Student: What kind of surface does this nanobody cover on its target, a KOW domain-containing protein from Streptomyces?

The target is: MRFRKGDRVTVTNPSRENRTAKGKTGVVVDDGSKSGGLMTVKGIDGRVAEAVRGHRGFYAEELSPAR

The starting binder is: EVQLVESGGGVVQPGGSLRLSCAASGFFSSIDRLYWYRQAAGIERELIASISDDGRTHYVDSVKGRFTISRDNSENTMYLQMNSLRAEDTGLYYCAATRAVTIGGDDFPEDYWGQGTLVTVSS

Co-folded model of the target and the binder:
């Protein structure tokens, strides 16, 4: 499954580095088309963390469409 | 702390093969995801392959079918087998690692980088 910029997604099958994001919902801001599928999703980390470090990266198999 | 050391770079003719290694030292038993990046002169560093702790792999299109990432968790070592090398594969190859770190109640992926190993593909 592929996601596009603006899609709302939920982290349902995280890899281990993303395990604390399981169950969180965010919005795709980069679809990973130039990064071998590594997407960035806003709203997963806290506002301070995102302001300092940017948006967390996920591959499509970690995500599902949000409800 | 985690330190990453690449090896295996060198000069090879087009069509040739190289195997890169990335050894993790400074023992963290749970490096969560490992990456290979490359940087050609005058270009931004690009992610080319990744492998998770459970073996899931991803590749950019330009290397898919030619490069194979693998890891040996008992040795904390990652490999990149590069076959059918082309001139455009020339560059400095970095390994990188990510693990989750909890700071002040927030979880952050913390990234670690190696120094790079040079691959030159020329006739």
């Amino acid at each position: 499954m592929r996601f596009r910029k603006g899609d709302r997604v939920t982290v349902t099958n995280p890899s281990r580095e993303n395990r604390t994001a399981k169950g969180k919902t965010g919005v795709v801001v980069d679809d990973g088309s130039k990064s071998g599928g590594l997407m960035t999703v806003k709203g997963i980390d806290g506002r301070v963390a995102e302001a300092v470090r940017g948006h967390r990266g996920f591959y499509a198999e970690e995500l599902s469409p949000a409800r | 702390e985690v330190q990453l050391v690449e090896s295996g770079g060198g000069v090879v003719q087009p069509g040739g093969s190289l195997r890169l290694s990335c050894a993790a030292s400074g023992f963290f038993s749970s490096i969560d995801r490992l990456y290979w990046y490359r940087q050609a002169a005058g270009i931004e560093r690009e992610l080319i392959a990744s492998i998770s702790d459970d073996g899931r792999t991803h590749y950019v299109d330009s290397v898919k079918g030619r490069f194979t990432i693998s890891r040996d968790n008992s040795e904390n070592t990652m490999y990149l087998q590069m076959n059918s090398l082309r001139a455009e594969d020339t560059g400095l190859y970095y390994c990188a690692a990510t693990r989750a770190v909890t700071i002040g109640g927030d979880d952050f992926p913390e990234d670690y980088w190696g120094q790079g190993t040079l691959v030159t593909v020329s006739s």

Tutor: It is a patch of loops and short helical stretches, rich in charged side chains. Every structure and binding effect here comes from computation rather than measurement. Residues are numbered sequentially along each chain, not by an antibody scheme.

Student: Is the binder improved by p.Ser52Met, in the CDR2 loop?

Tutor: The starting design has no reliable pose, so the contacts of Ser52 and all its other residues are unknown. As for improvement, it appears not; predicted binding stays about the same. Swapping a small hydroxyl for a long hydrophobic side chain leaves the pose unresolved, and the edit is dropped.

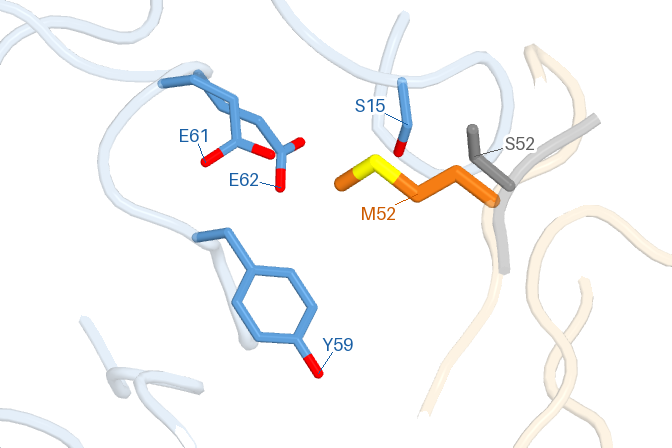
The edit p.Ser52Met, with the old side chain gray, the new one orange, and target Ser15, Tyr59, Glu61 and Glu62 blue. Each close-up shows one of several predicted models, with close polar atoms joined by dashes; the text counts only contacts that most of the models share.

Student: Is p.Pro109Ser, in CDR3, an upgrade on the start?

Tutor: No, a predicted downgrade. No contacts can be assigned, but proline restricts the backbone, so serine may loosen the loop.

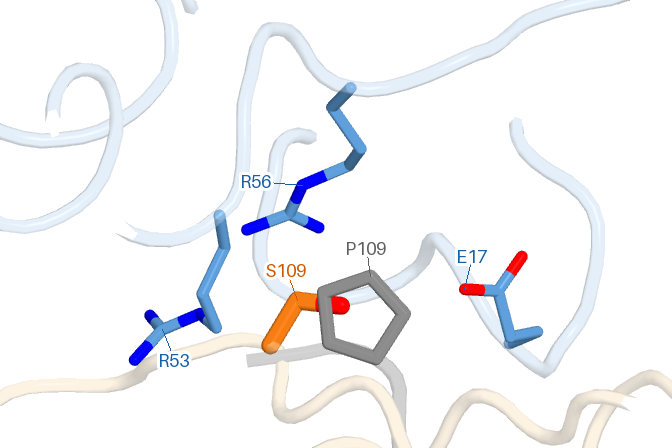
The edit p.Pro109Ser, with target Glu17, Arg53 and Arg56.

Student: How would you classify binding with p.Arg33Glu in CDR1 and p.Asp107Tyr in CDR3: increased, decreased or unchanged?

Tutor: Decreased, in the prediction. One edit reverses a charge and the other trades an acid for an aromatic ring. The placement stays uncertain, and neither can be singled out.

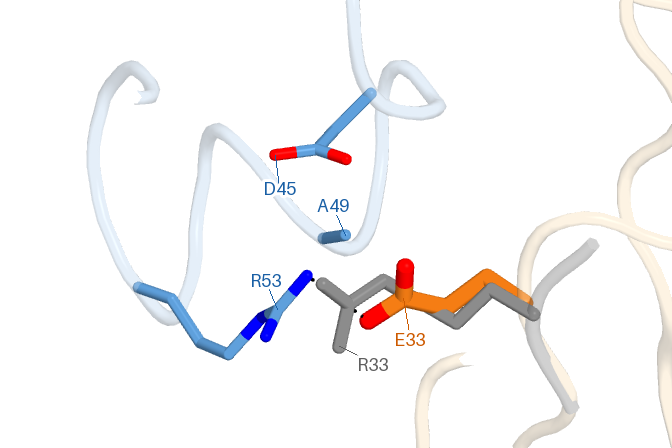
The edit p.Arg33Glu, with the old binder laid onto the new pose beside target Asp45, Ala49 and Arg53.

Student: Do p.Asp32Tyr and p.Arg33Lys, neighbours in CDR1, make a weaker binder?

Tutor: Yes, it is predicted to be weaker, again without a dependable pose. Lysine keeps the positive charge, so the cost might lie in losing arginine's broader hydrogen bonding, in replacing the acid next door, or both.

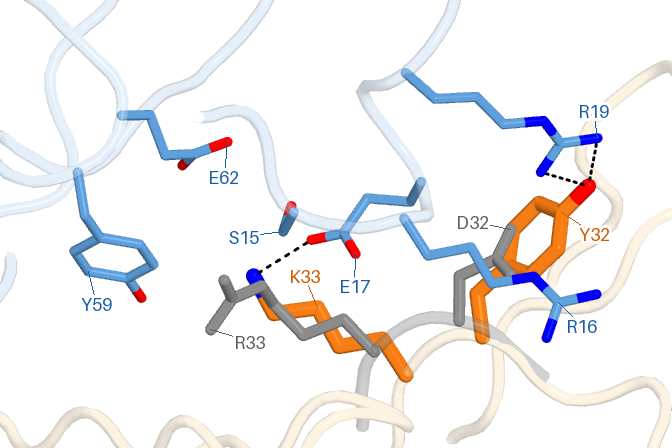
The edits p.Asp32Tyr and p.Arg33Lys, with target residues including Arg16, Glu17, Arg19 and Tyr59.

Student: Can you tell me whether p.Arg56Thr in CDR2, together with p.Phe108Val in CDR3, damages the interface?

Tutor: Yes, binding is expected to suffer. Both edits shorten large side chains, removing a charge and an aromatic ring, but there are no trustworthy contacts to explain the loss.

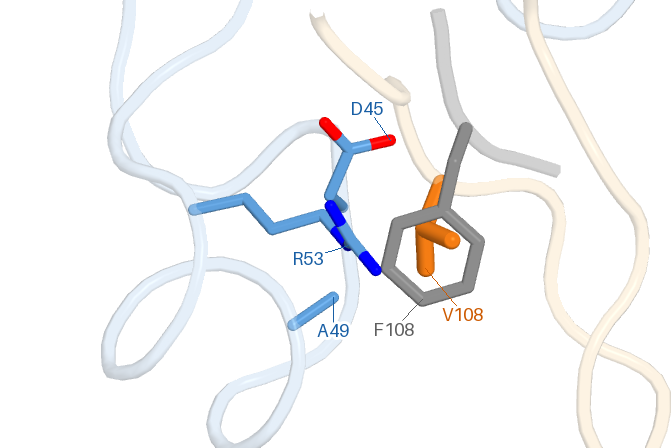
The edit p.Phe108Val, with target Asp45, Ala49 and Arg53.

Student: Is the starting binder improved by p.Glu110Trp in CDR3?

Tutor: It appears not; modelled binding worsens. The pose remains unsettled, so it is only a guess that the loop accommodates the bulky ring poorly.

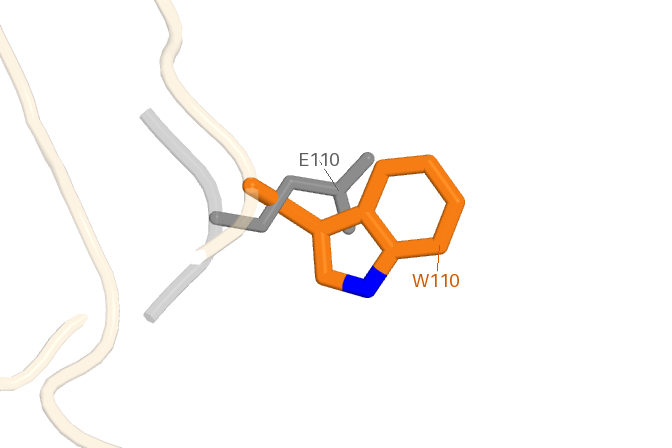
The edit p.Glu110Trp, with the old binder laid onto the new pose and no target residue close enough to draw.

Student: Is pairing p.His58Arg in CDR2 with p.Phe108Pro in CDR3 an upgrade?

Tutor: No, it is computed to be a downgrade, with no clear placement. Arginine adds length and charge, while a second proline beside binder Pro109 could distort CDR3. Either might be responsible.

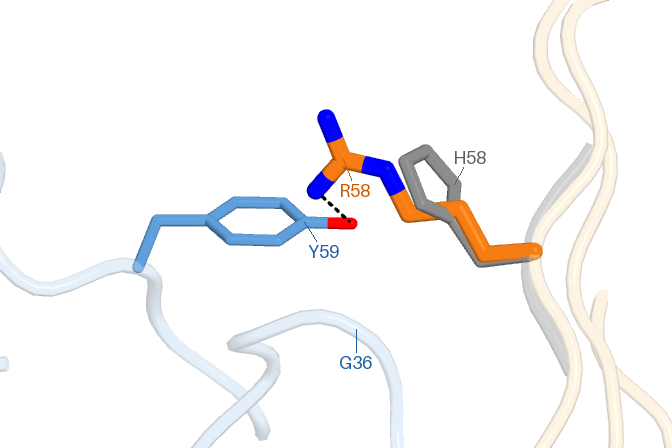
The edit p.His58Arg, with the old binder laid onto the new pose near target Gly36 and Tyr59.

Student: Is binding increased, decreased or unchanged by p.Tyr35Val in CDR1 with p.His58Gly in CDR2?

Tutor: Decreased, according to the prediction. Removing two rings may take away packing surface, though the pose is too uncertain to show that.

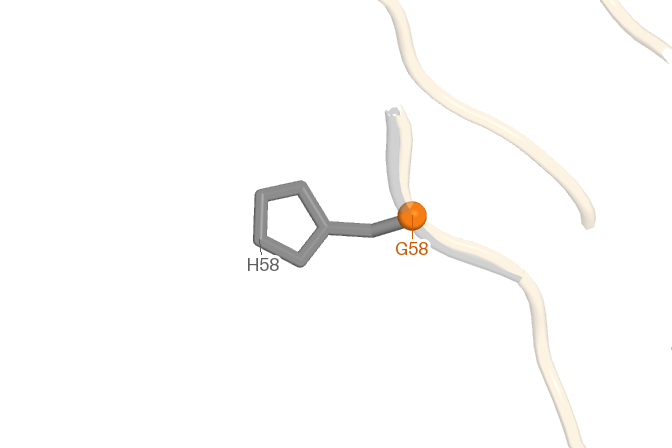
The edit p.His58Gly, with the old binder laid onto the new pose and no target residue within drawing range.

Student: Do p.Ser30Arg in CDR1 and p.Ser52Thr in CDR2 weaken the binder?

Tutor: No, predicted binding is essentially unchanged. An added charge and an extra methyl group seem tolerated together, but they do not settle the pose, and neither is kept.

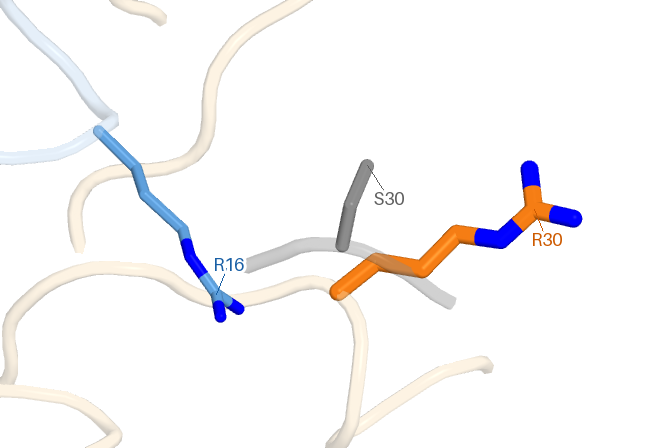
The edit p.Ser30Arg, with target Arg16.

Student: Would p.Arg56Lys in CDR2 plus p.Pro109Phe in CDR3 damage the interface?

Tutor: Yes, computed binding suffers. Contacts remain unknown, but both variants that replace binder Pro109 fare worse, which fits a role in shaping the loop. Here the lysine could also contribute.

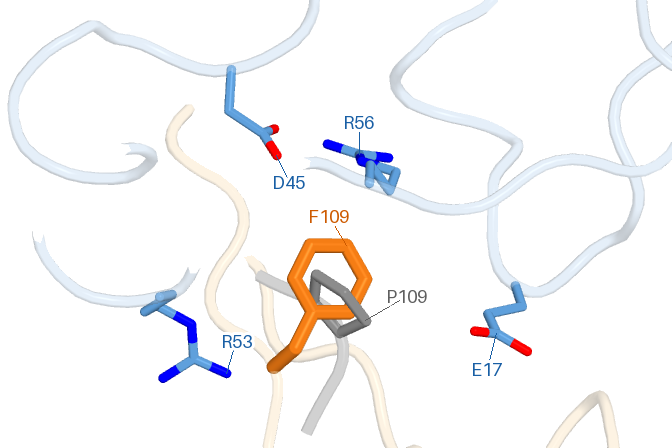
The edit p.Pro109Phe, with target Glu17, Asp45, Arg53 and Arg56.

Student: Is the binder improved by p.Ser50Pro and p.Arg56Gly, both in CDR2?

Tutor: It appears not; predicted binding worsens, and no firm pose emerges. Proline constrains a backbone and glycine frees it, so the pair may reshape CDR2. The start remains the best design so far.

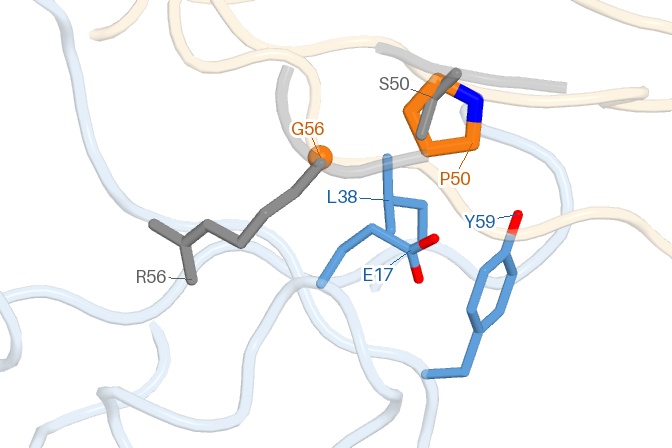
The edits p.Ser50Pro and p.Arg56Gly, with the old binder laid onto the new pose beside target Glu17, Leu38 and Tyr59.

Student: Is the variant with p.Phe28Ile and p.Leu34Val, both in CDR1, an upgrade?

Tutor: Yes, a large predicted upgrade. It becomes the best design so far, and both edits carry forward. There is now a pose to read, yet neither Ile28 nor Val34 contacts the target consistently. These smaller, beta-branched hydrophobic residues may repack the binder and position CDR1 so that their neighbours meet the target. That is an inference, and the credit belongs to the pair.

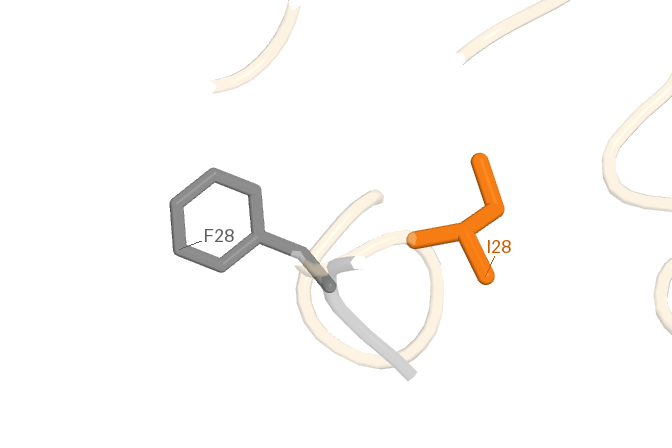
The edit p.Phe28Ile, with no target residue near enough to draw.

Student: On that design, how would you classify the effect of p.Tyr35Leu in CDR1 with p.Asp107Tyr in CDR3?

Tutor: Beforehand, binder Tyr35 grazes target Leu38 and Tyr59, while binder Asp107 rests against target Thr20 and makes a backbone hydrogen bond with target Arg56. With the edits, predicted binding is sharply decreased, and the pose is no longer reliable. Tyr35 may support the binding face, or a ring may be too bulky at 107. Both positions also feature in earlier losses, but neither is changed alone.

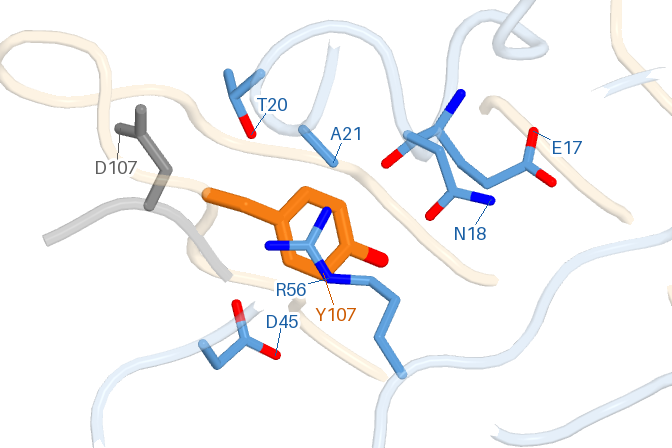
The edit p.Asp107Tyr, with the variant laid onto the earlier design's pose among target residues including Thr20, Asp45 and Arg56.

Student: Do p.Phe108Ile and p.Glu110Ile, both in CDR3, make the best design so far a weaker binder?

Tutor: Binder Phe108 lightly brushes target Arg53 and Arg56, and Glu110 has no lasting target partner. Yes, the variant is predicted to be far weaker, and its placement becomes uncertain. An aromatic ring can lie against arginine's flat, charged end in a way isoleucine cannot, which might matter, although the edit at 110 could share the blame.

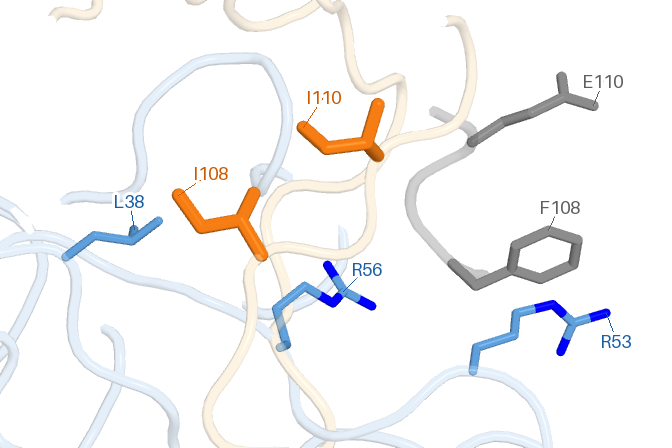
The edits p.Phe108Ile and p.Glu110Ile, with the variant laid onto the earlier design's pose near target Leu38, Arg53 and Arg56.

Student: Could you tell me whether p.Glu110Lys, in CDR3, damages the interface?

Tutor: This replaces the same glutamate, which has no regular contact with the target. No, binding is expected to benefit, and the edit joins the best design so far. Lys110 finds no steady partner either, but elsewhere binder Ser50 now sits against target Tyr59. Direct contacts at 110 do not explain the gain. The positive charge may shift the loop or alter longer-range attraction. Merely removing the acid may not suffice, since tryptophan does worse in the starting design.

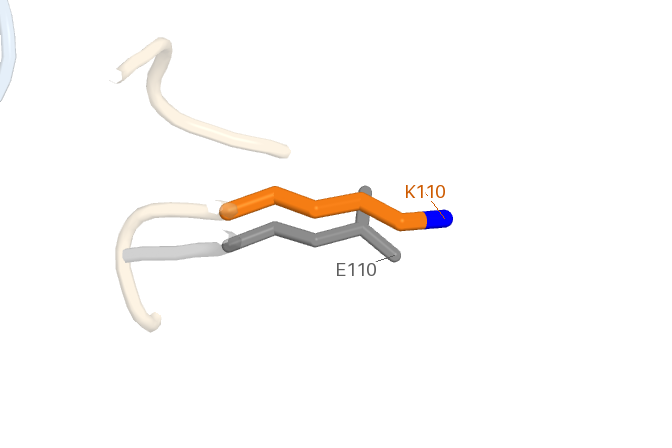
The edit p.Glu110Lys, with no target residue close enough to show.

Student: Is that binder improved by p.Ser30Ile in CDR1 and p.Asp107Glu in CDR3?

Tutor: Binder Ser30 just reaches target Arg16, and binder Asp107 lies against target Thr20. The pair appears to bring no improvement; predicted binding is about the same, so neither edit is kept. Ile30 still only skims Arg16. Glu107 keeps the Thr20 packing, adds a backbone hydrogen bond with it, and forms a salt bridge with target Arg19. Perhaps the cost of ordering a longer side chain and stripping away its water offsets these gains, or perhaps Ile30 does.

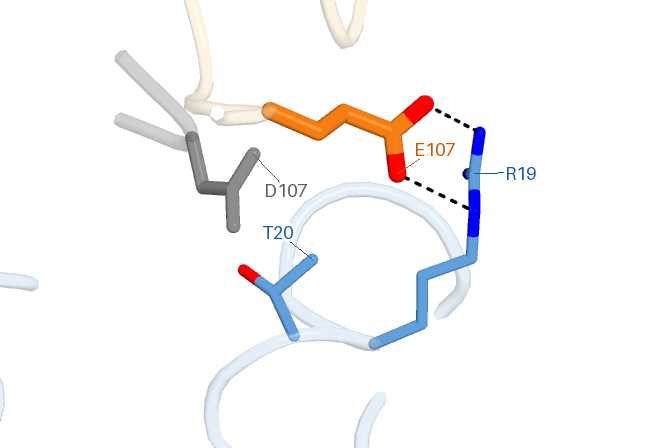
The edit p.Asp107Glu, with target Arg19 and Thr20.

Student: Which design is best overall?

Tutor: The one carrying p.Phe28Ile, p.Leu34Val and p.Glu110Lys. It is predicted to bind far better than the start, with moderate confidence in its interface.

Its sequence is: EVQLVESGGGVVQPGGSLRLSCAASGFISSIDRVYWYRQAAGIERELIASISDDGRTHYVDSVKGRFTISRDNSENTMYLQMNSLRAEDTGLYYCAATRAVTIGGDDFPKDYWGQGTLVTVSS

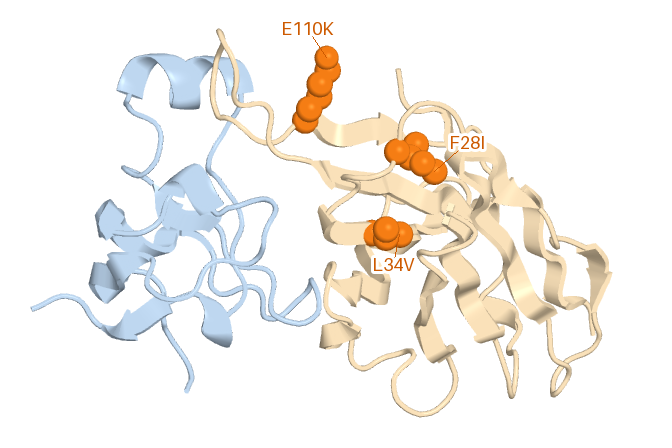
The whole final complex, with the target pale blue, the binder pale orange, and side chains that differ from the start as orange spheres.

Student: So what does this target want from a binder?

Tutor: The predictions favor matched charges surrounded by packing. In CDR1, binder Asp32 forms salt bridges with target Arg16 and Arg19, and binder Ile31 makes a backbone hydrogen bond with that Arg16. Binder Arg33 supplies the opposite charge, pairing with target Glu17 while also hydrogen bonding to target Ser15 and leaning on target Tyr59.

In CDR2, binder Asp53 pairs with target Arg16, despite the like charge of target Glu17 nearby, and binder Arg56 pairs with target Glu61. The binder's polar Ser50 and His58 both lie against target Tyr59, hydrogen bonding to it and to Glu61 respectively.

For packing, the hydrophobic framework residues Leu47 and Val60 meet target Ser35, with Leu47 also reaching target Leu38. In CDR3, the small Thr98 and Ala100 fit against target Glu17, while Asp107, Phe108 and Pro109 meet target Thr20, Arg53 and Arg56 respectively.

Many of these roles rest on the modelled pose or on paired edits. Within those limits, the predictions favor keeping the binder's acids at 32, 53 and 107, arginines at 33 and 56, rings at 35, 58 and 108, and proline at 109. They also favor Ile28 with Val34, and Lys110, all apparently acting indirectly. They argue against replacing Pro109 or putting tryptophan at 110 and, less certainly, against tyrosine at 107 or smaller aliphatic side chains at 35 and 108.